Side-chain replacements in a nanobody against a lupin X8 domain-containing protein

The target is the X8 domain-containing protein of Lupinus angustifolius.

Target sequence: MGSCNSSSWCIAKYLANDTELKNNILYVCDFLDDCKLIQPGGSCFIPDTLINHASVVMNEYYAKKGRNTWNCYFSGSGLITQSDPSYGSCKYA

Starting nanobody, numbered sequentially along the chain: QVQLQESGGGLVQPGGSLTLSCAASGYTFYPFAMGWFRQAPGKENEGVAAIKIRRGTTTYADSVKGRFTISRDNAKDTVYLRMNSLKPEDTAIYYCASKGLTESSGYLKWYWGQGTQVTVSS

All structures are predicted, and the binding outcomes are computed from their interfaces rather than measured.

The starting nanobody is the first template, and p.Ser105Tyr in its CDR3 leaves it a weaker predicted binder. Ser105 hydrogen-bonds to target Asp48 and lies against Asp48 and Thr49. Tyrosine still touches Asp48 and keeps the backbone hydrogen bond to target His53, but loses the Asp48 hydrogen bond and the Thr49 contact. A small hydroxyl side chain appears to fit this target loop better.

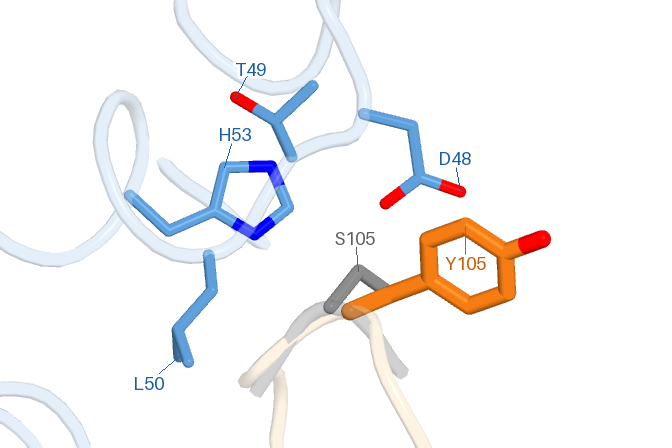
Binder p.Ser105Tyr beside target Asp48, Thr49 and His53, with the old side chain gray, the new one orange and target residues blue. Here and below, any dashes link polar atoms that lie close in one sampled model; the discussion ignores those that don't recur across predictions.

With p.Lys52Gln in CDR2 and p.Leu101Trp in CDR3 in place, the target is predicted to be engaged far worse than by the template. Binder Lys52 forms a salt bridge with target Asp33, and binder Leu101 rests on the target helix at Lys22, Ile25 and Leu26. The mutant cannot be placed reliably on the target. The lost charge, the added bulk or both could be responsible.

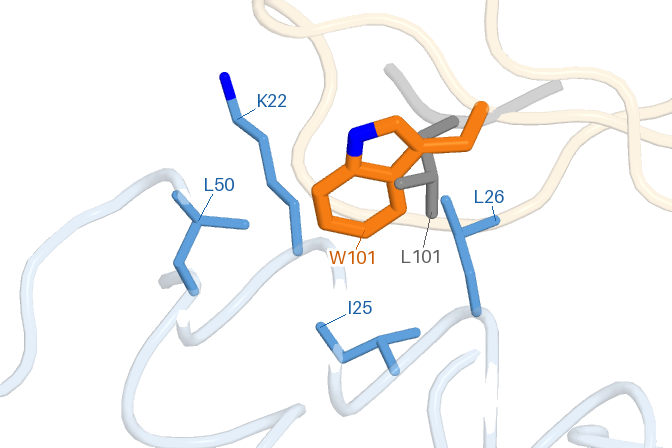
Binder p.Leu101Trp beside target Lys22, Ile25, Leu26 and Leu50.

For the p.Leu101Glu mutant, the computed strength of binding shrinks sharply, and no dependable binding mode emerges. Although target Lys22 offers a nearby positive charge, glutamate probably cannot replace the nonpolar contact that leucine makes with target Ile25 and Leu26.

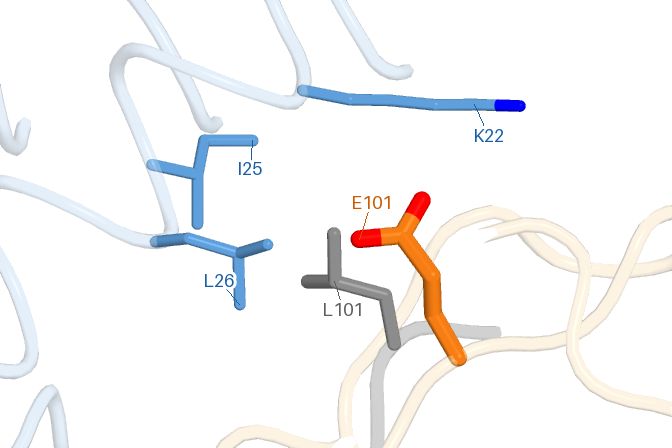
Binder p.Leu101Glu, laid onto the template's pose, beside target Lys22, Ile25 and Leu26.

The replacement p.Tyr30Arg in the binder's CDR1 is expected to raise affinity for the target. Both side chains lie against target Leu26, arginine presumably through the hydrocarbon part of its long chain. Elsewhere, binder Arg55 loses its salt bridge with target Asp30, so the contacts do not explain the gain. This mutant becomes the template.

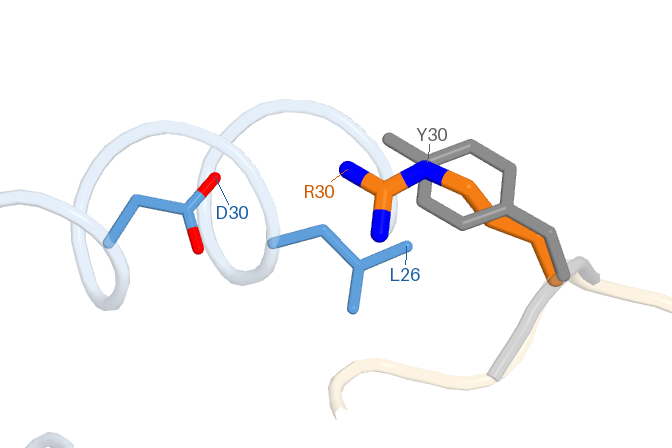
Binder p.Tyr30Arg beside target Leu26 and Asp30.

The CDR2 replacement p.Arg54Leu is predicted to leave the nanobody about as able to bind the target. Leucine keeps the contact with target Tyr27 and adds one with target Asp30, while binder Arg55 regains its salt bridge to that aspartate. A charge at position 54 therefore seems dispensable. The template retains arginine.

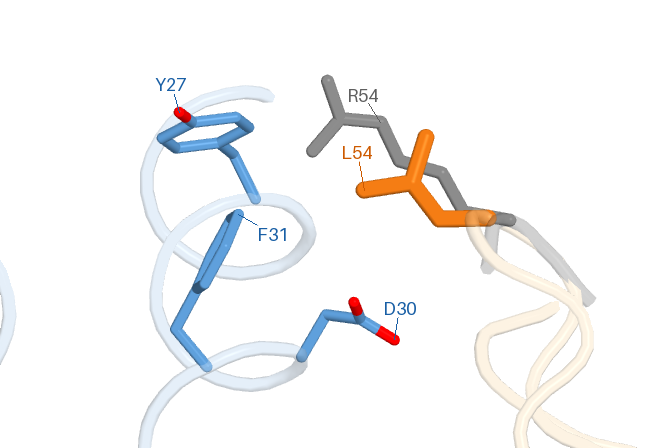
Binder p.Arg54Leu beside target Tyr27, Asp30 and Phe31.

Together, p.Phe29Trp in CDR1 and p.Arg54Met leave the nanobody a weaker predicted binder. Phe29 touches target Thr19, Lys22 and Leu26, whereas tryptophan loses Leu26. Methionine makes the same contacts as the tolerated leucine at position 54, and the salt bridge from binder Arg55 again returns. This points toward the bulkier tryptophan as the cause, although neither replacement is tested alone.

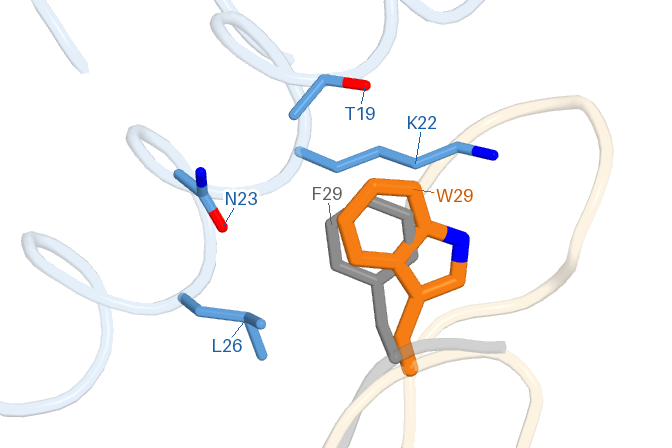
Binder p.Phe29Trp beside target Thr19, Lys22, Asn23 and Leu26.

With p.Tyr107Gln in CDR3, modelled engagement of the target is far poorer than with the template. Tyr107 sits against target Pro40, Phe45 and His53, and the mutant has no trustworthy bound arrangement. These ring-shaped side chains probably favor a broad aromatic partner over a flexible amide.

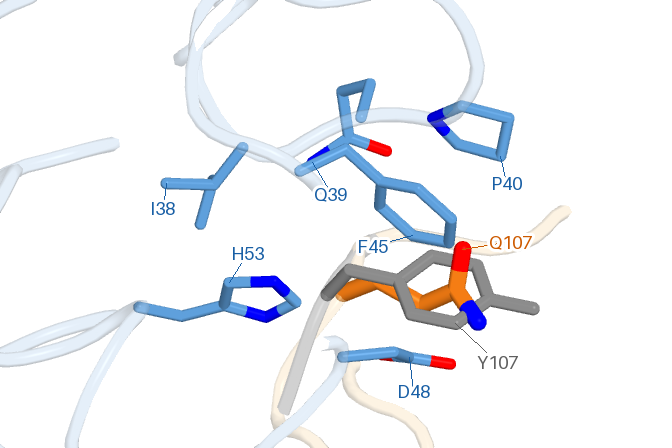
Binder p.Tyr107Gln beside target Pro40, Phe45 and His53.

For the mutant combining p.Arg55Tyr in CDR2 with p.Leu108Ile in CDR3, predicted binding strength falls. Arg55 contacts target Asp30 and Phe31 and hydrogen-bonds to the Asp30 backbone, while tyrosine only grazes Asp30. Isoleucine at 108 keeps the contact with target Cys29 but loses the backbone hydrogen bond to target Gln39. Both sites give up polar contacts, and their contributions cannot be separated.

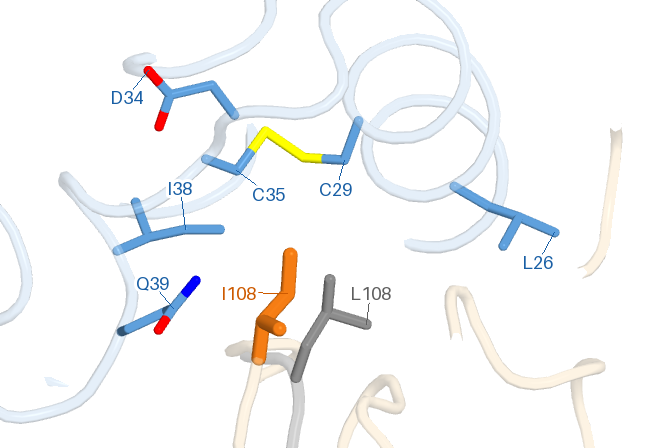
Binder p.Leu108Ile beside target Cys29, Asp34 and Gln39.

In the binder's CDR3, p.Glu103Trp is expected to lower affinity greatly. The backbone hydrogen bond to target Lys22 survives, so the contacts do not account for the drop. One possibility is that a negative charge suits the surroundings of this lysine much better than a large, neutral ring system.

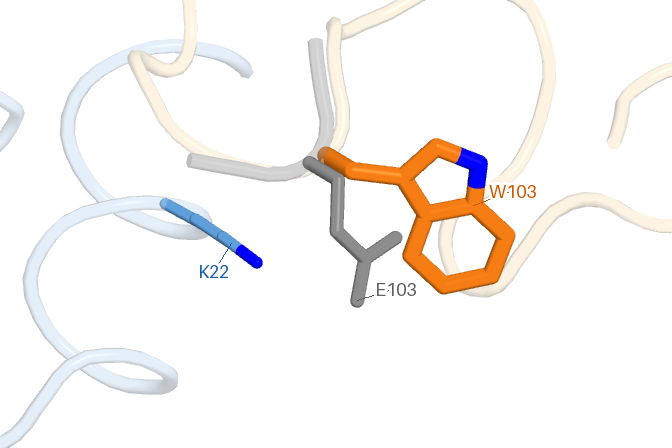
Binder p.Glu103Trp beside target Lys22.

The p.Leu108Ala replacement is predicted to leave the nanobody far less able to bind. Leu108 touches target Cys29 and makes a backbone hydrogen bond to target Gln39, but the alanine mutant has no well-defined placement. Because alanine retains the same backbone groups, the loss of nonpolar bulk is the likelier cause.

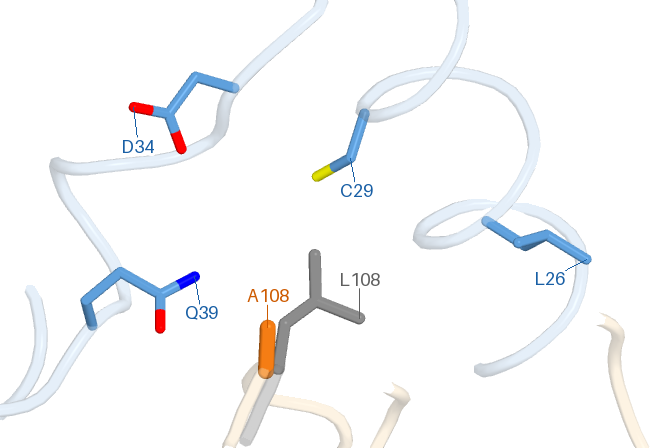
Binder p.Leu108Ala beside target Leu26, Cys29, Asp34 and Gln39.

In CDR1, p.Phe32Gly leaves the nanobody a much weaker predicted binder. The Phe32 ring covers target Leu26, Cys29, Asp30 and Asp34, and without it the geometry of the complex is uncertain. Glycine removes this contact surface and may also loosen the loop.

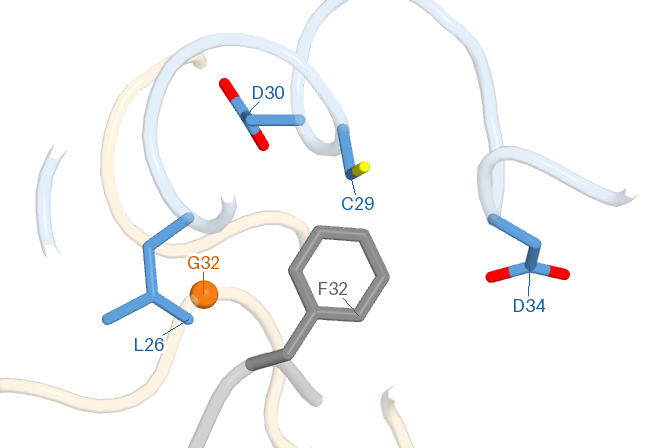
Binder p.Phe32Gly beside target Leu26, Cys29, Asp30 and Asp34.

With p.Phe32Asp and the CDR3 replacement p.Gly106Asp in place, the target is expected to be engaged far worse than by the template. No reliable complex is obtained. Aspartate at 32 would put a negative charge near target Asp30 and Asp34. Binder Gly106 only brushes target Ile25, Ile38, Leu50 and His53, a largely nonpolar site that may not accommodate an acid. Either replacement could explain the loss.

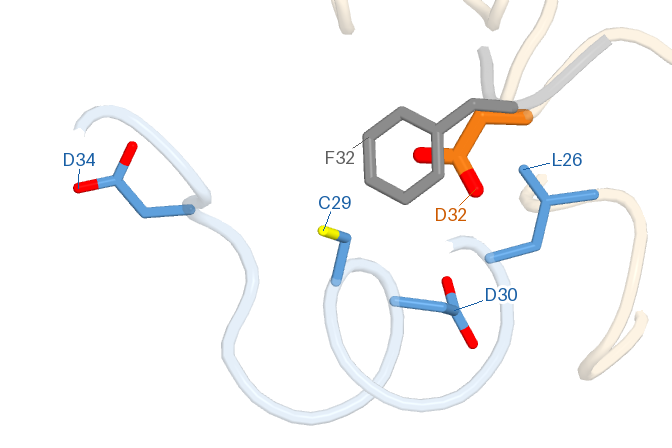
Binder p.Phe32Asp beside target Leu26, Cys29, Asp30 and Asp34.

For the CDR3 mutant p.Thr102Ile, the computed strength of binding shrinks. Threonine makes only marginal contact with target Lys22, and isoleucine has no consistent partner. Nearby, binder Leu101 no longer rests on target Ile25, nor binder Ser105 on target Asp48, and binder Glu103 trades its backbone hydrogen bond to target Lys22 for simple packing. Thr102 may thus help shape the loop for its neighbors.

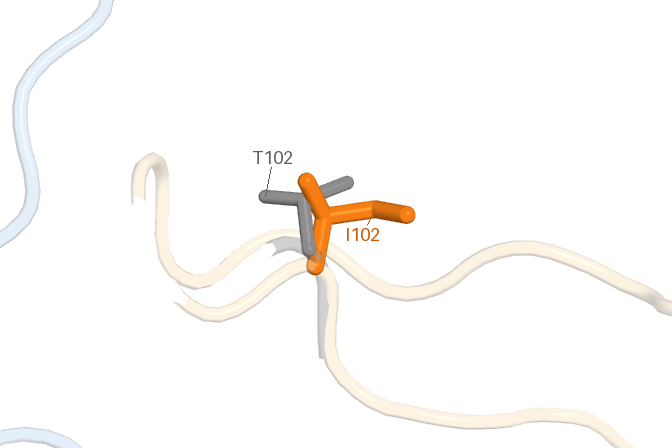
Binder p.Thr102Ile, with no target residue close enough to be drawn.

The replacement p.Phe29Leu in the binder is expected to raise affinity for the target. Leucine keeps the contacts with target Lys22 and Leu26 and exchanges Thr19 for Asn23. A smaller hydrophobic side chain may sit more comfortably on this helix, which would also fit the earlier mutant containing Trp29. The template now carries Leu29 and Arg30.

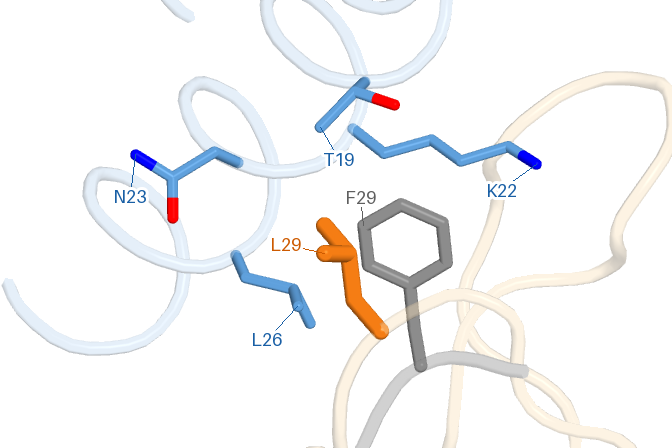
Binder p.Phe29Leu beside target Thr19, Lys22, Asn23 and Leu26.

The p.Tyr107Arg mutant is predicted to be far less able to bind the target. Arginine still reaches target Pro40 and Phe45 and gains a salt bridge with target Asp48, but loses the His53 contact. As with glutamine, the result suggests that the aromatic ring matters here, and a new charge pair does not compensate for it.

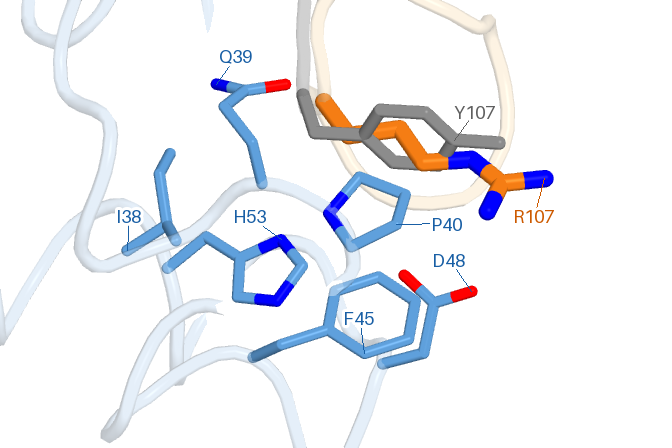
Binder p.Tyr107Arg beside target Pro40, Phe45, Asp48 and His53.

Introducing p.Glu103Gln leaves the nanobody a weaker predicted binder. In the current template, Glu103 forms both a backbone hydrogen bond and a salt bridge with target Lys22. Glutamine is similar in size but keeps only the hydrogen bond, which implies that the negative charge itself contributes.

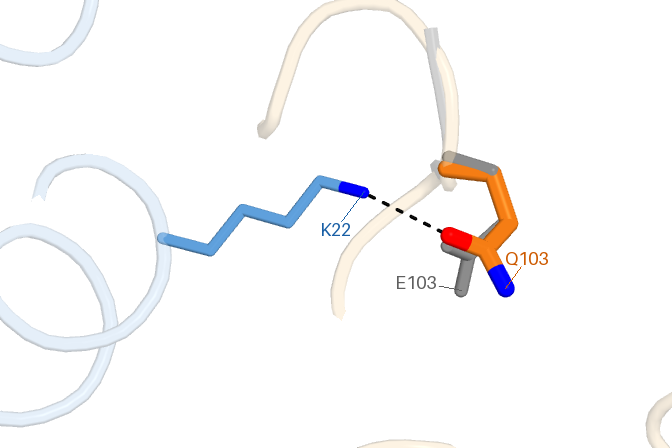
Binder p.Glu103Gln beside target Lys22.

With p.Arg30Asn in place, modelled engagement of the target is far worse than with the template. Arginine lies against target Leu26, which the shorter asparagine scarcely reaches. Tyrosine also makes this contact, so side-chain length seems important, although it does not explain the advantage of arginine over tyrosine.

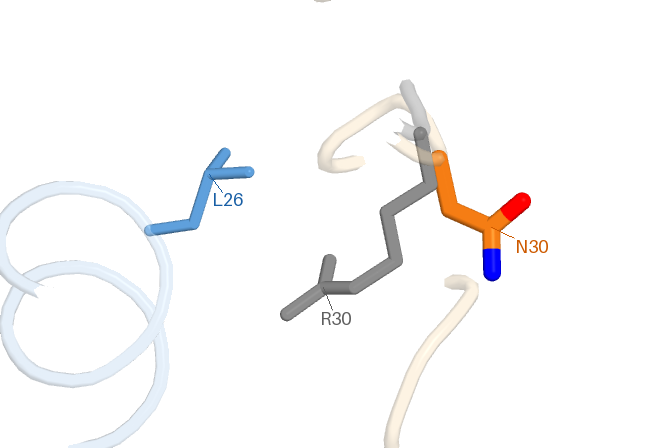
Binder p.Arg30Asn beside target Leu26.

For the mutant combining p.Phe32Tyr with p.Ser104Asp in CDR3, predicted binding strength grows. Tyrosine keeps the ring's contacts with target Leu26, Cys29 and Asp30, touches Asp34, and adds hydrogen bonds to Asp34 and the Cys29 backbone. Binder Lys52 moves its salt bridge from target Asp33 to Asp34, binder Lys99 also pairs with Asp34, and binder Arg55 gains contact with target Phe31. Binder residue 104 only skims target Leu50 before and after. The new hydrogen bonds make tyrosine a plausible contributor, but no mutant isolates it. Both replacements enter the template.

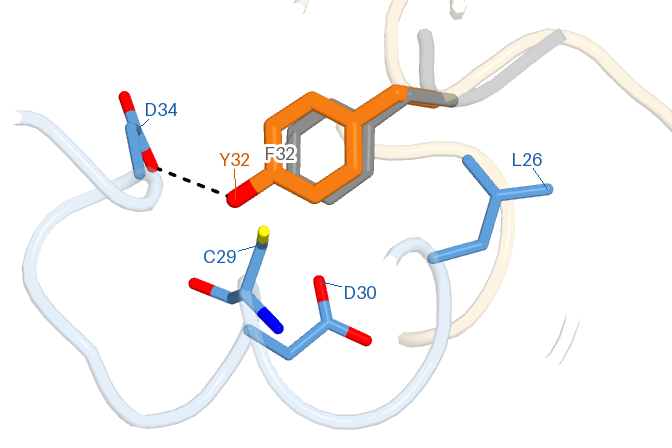
Binder p.Phe32Tyr beside target Leu26, Cys29, Asp30 and Asp34.

Combining p.Tyr32Ser and p.Leu108Thr in the binder is expected to lower affinity severely. In the template, both residues touch target Cys29, with Tyr32 also bonding to target Asp34 and Leu108 to target Gln39. The mutant has no credible orientation on the target. Serine retains a hydroxyl but lacks the ring's reach, and threonine is smaller and more polar than leucine, so either may remove needed contact.

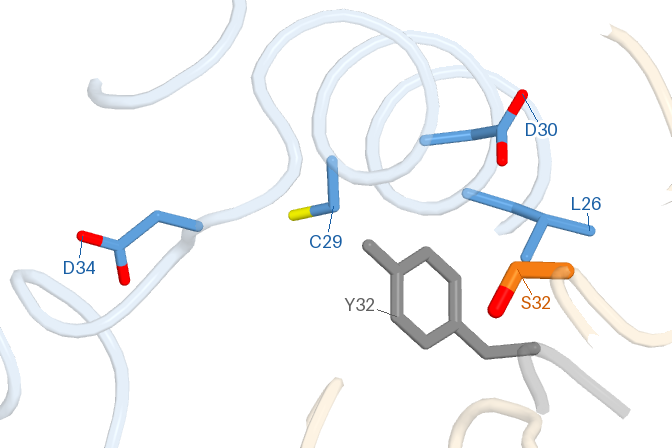
Binder p.Tyr32Ser beside target Leu26, Cys29, Asp30 and Asp34.

The best design overall carries p.Phe29Leu, p.Tyr30Arg, p.Phe32Tyr and p.Ser104Asp. It is predicted to bind far better than the starting nanobody, and its interface is modelled with confidence.

Final sequence: QVQLQESGGGLVQPGGSLTLSCAASGYTLRPYAMGWFRQAPGKENEGVAAIKIRRGTTTYADSVKGRFTISRDNAKDTVYLRMNSLKPEDTAIYYCASKGLTEDSGYLKWYWGQGTQVTVSS

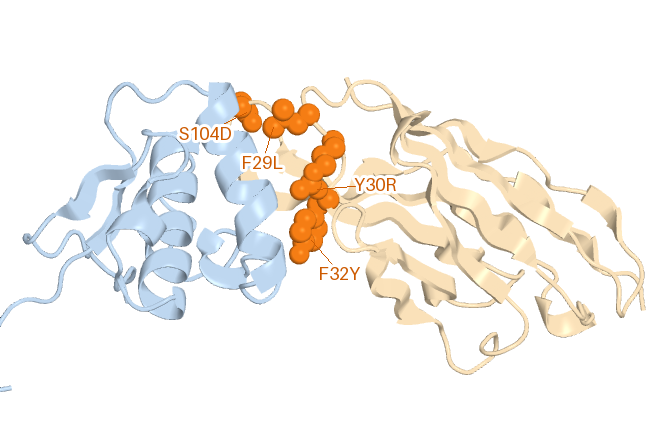
The whole final complex, with the target pale blue, the binder pale orange and the side chains that differ from the start as orange spheres.

The predictions favor a binder that covers the target helix from Lys22 to Cys29 with well-fitted, largely nonpolar surface. On the binder, this means leucine at 29, 101 and 108, a long side chain at 30, preferably arginine, and an aromatic ring at 32. The best design has tyrosine there, together with Asp104. Binder position 107 also favors a ring, with tyrosine facing target Pro40, Phe45 and His53.

Around these contacts, the predictions favor complementary polar groups: binder Glu103 opposite target Lys22, binder Ser105 opposite target Asp48, and binder Lys52, Arg55 and Lys99 near the acidic stretch from target Asp30 to Asp34, although these basic residues are not tested individually. Binder position 54 tolerates leucine, while 102 does better with threonine than isoleucine. The binder changes to avoid are removal of the ring at 32 or 107, short side chains at 30 or 108, an acid at 101, loss of the acid at 103 and a bulky residue at 105.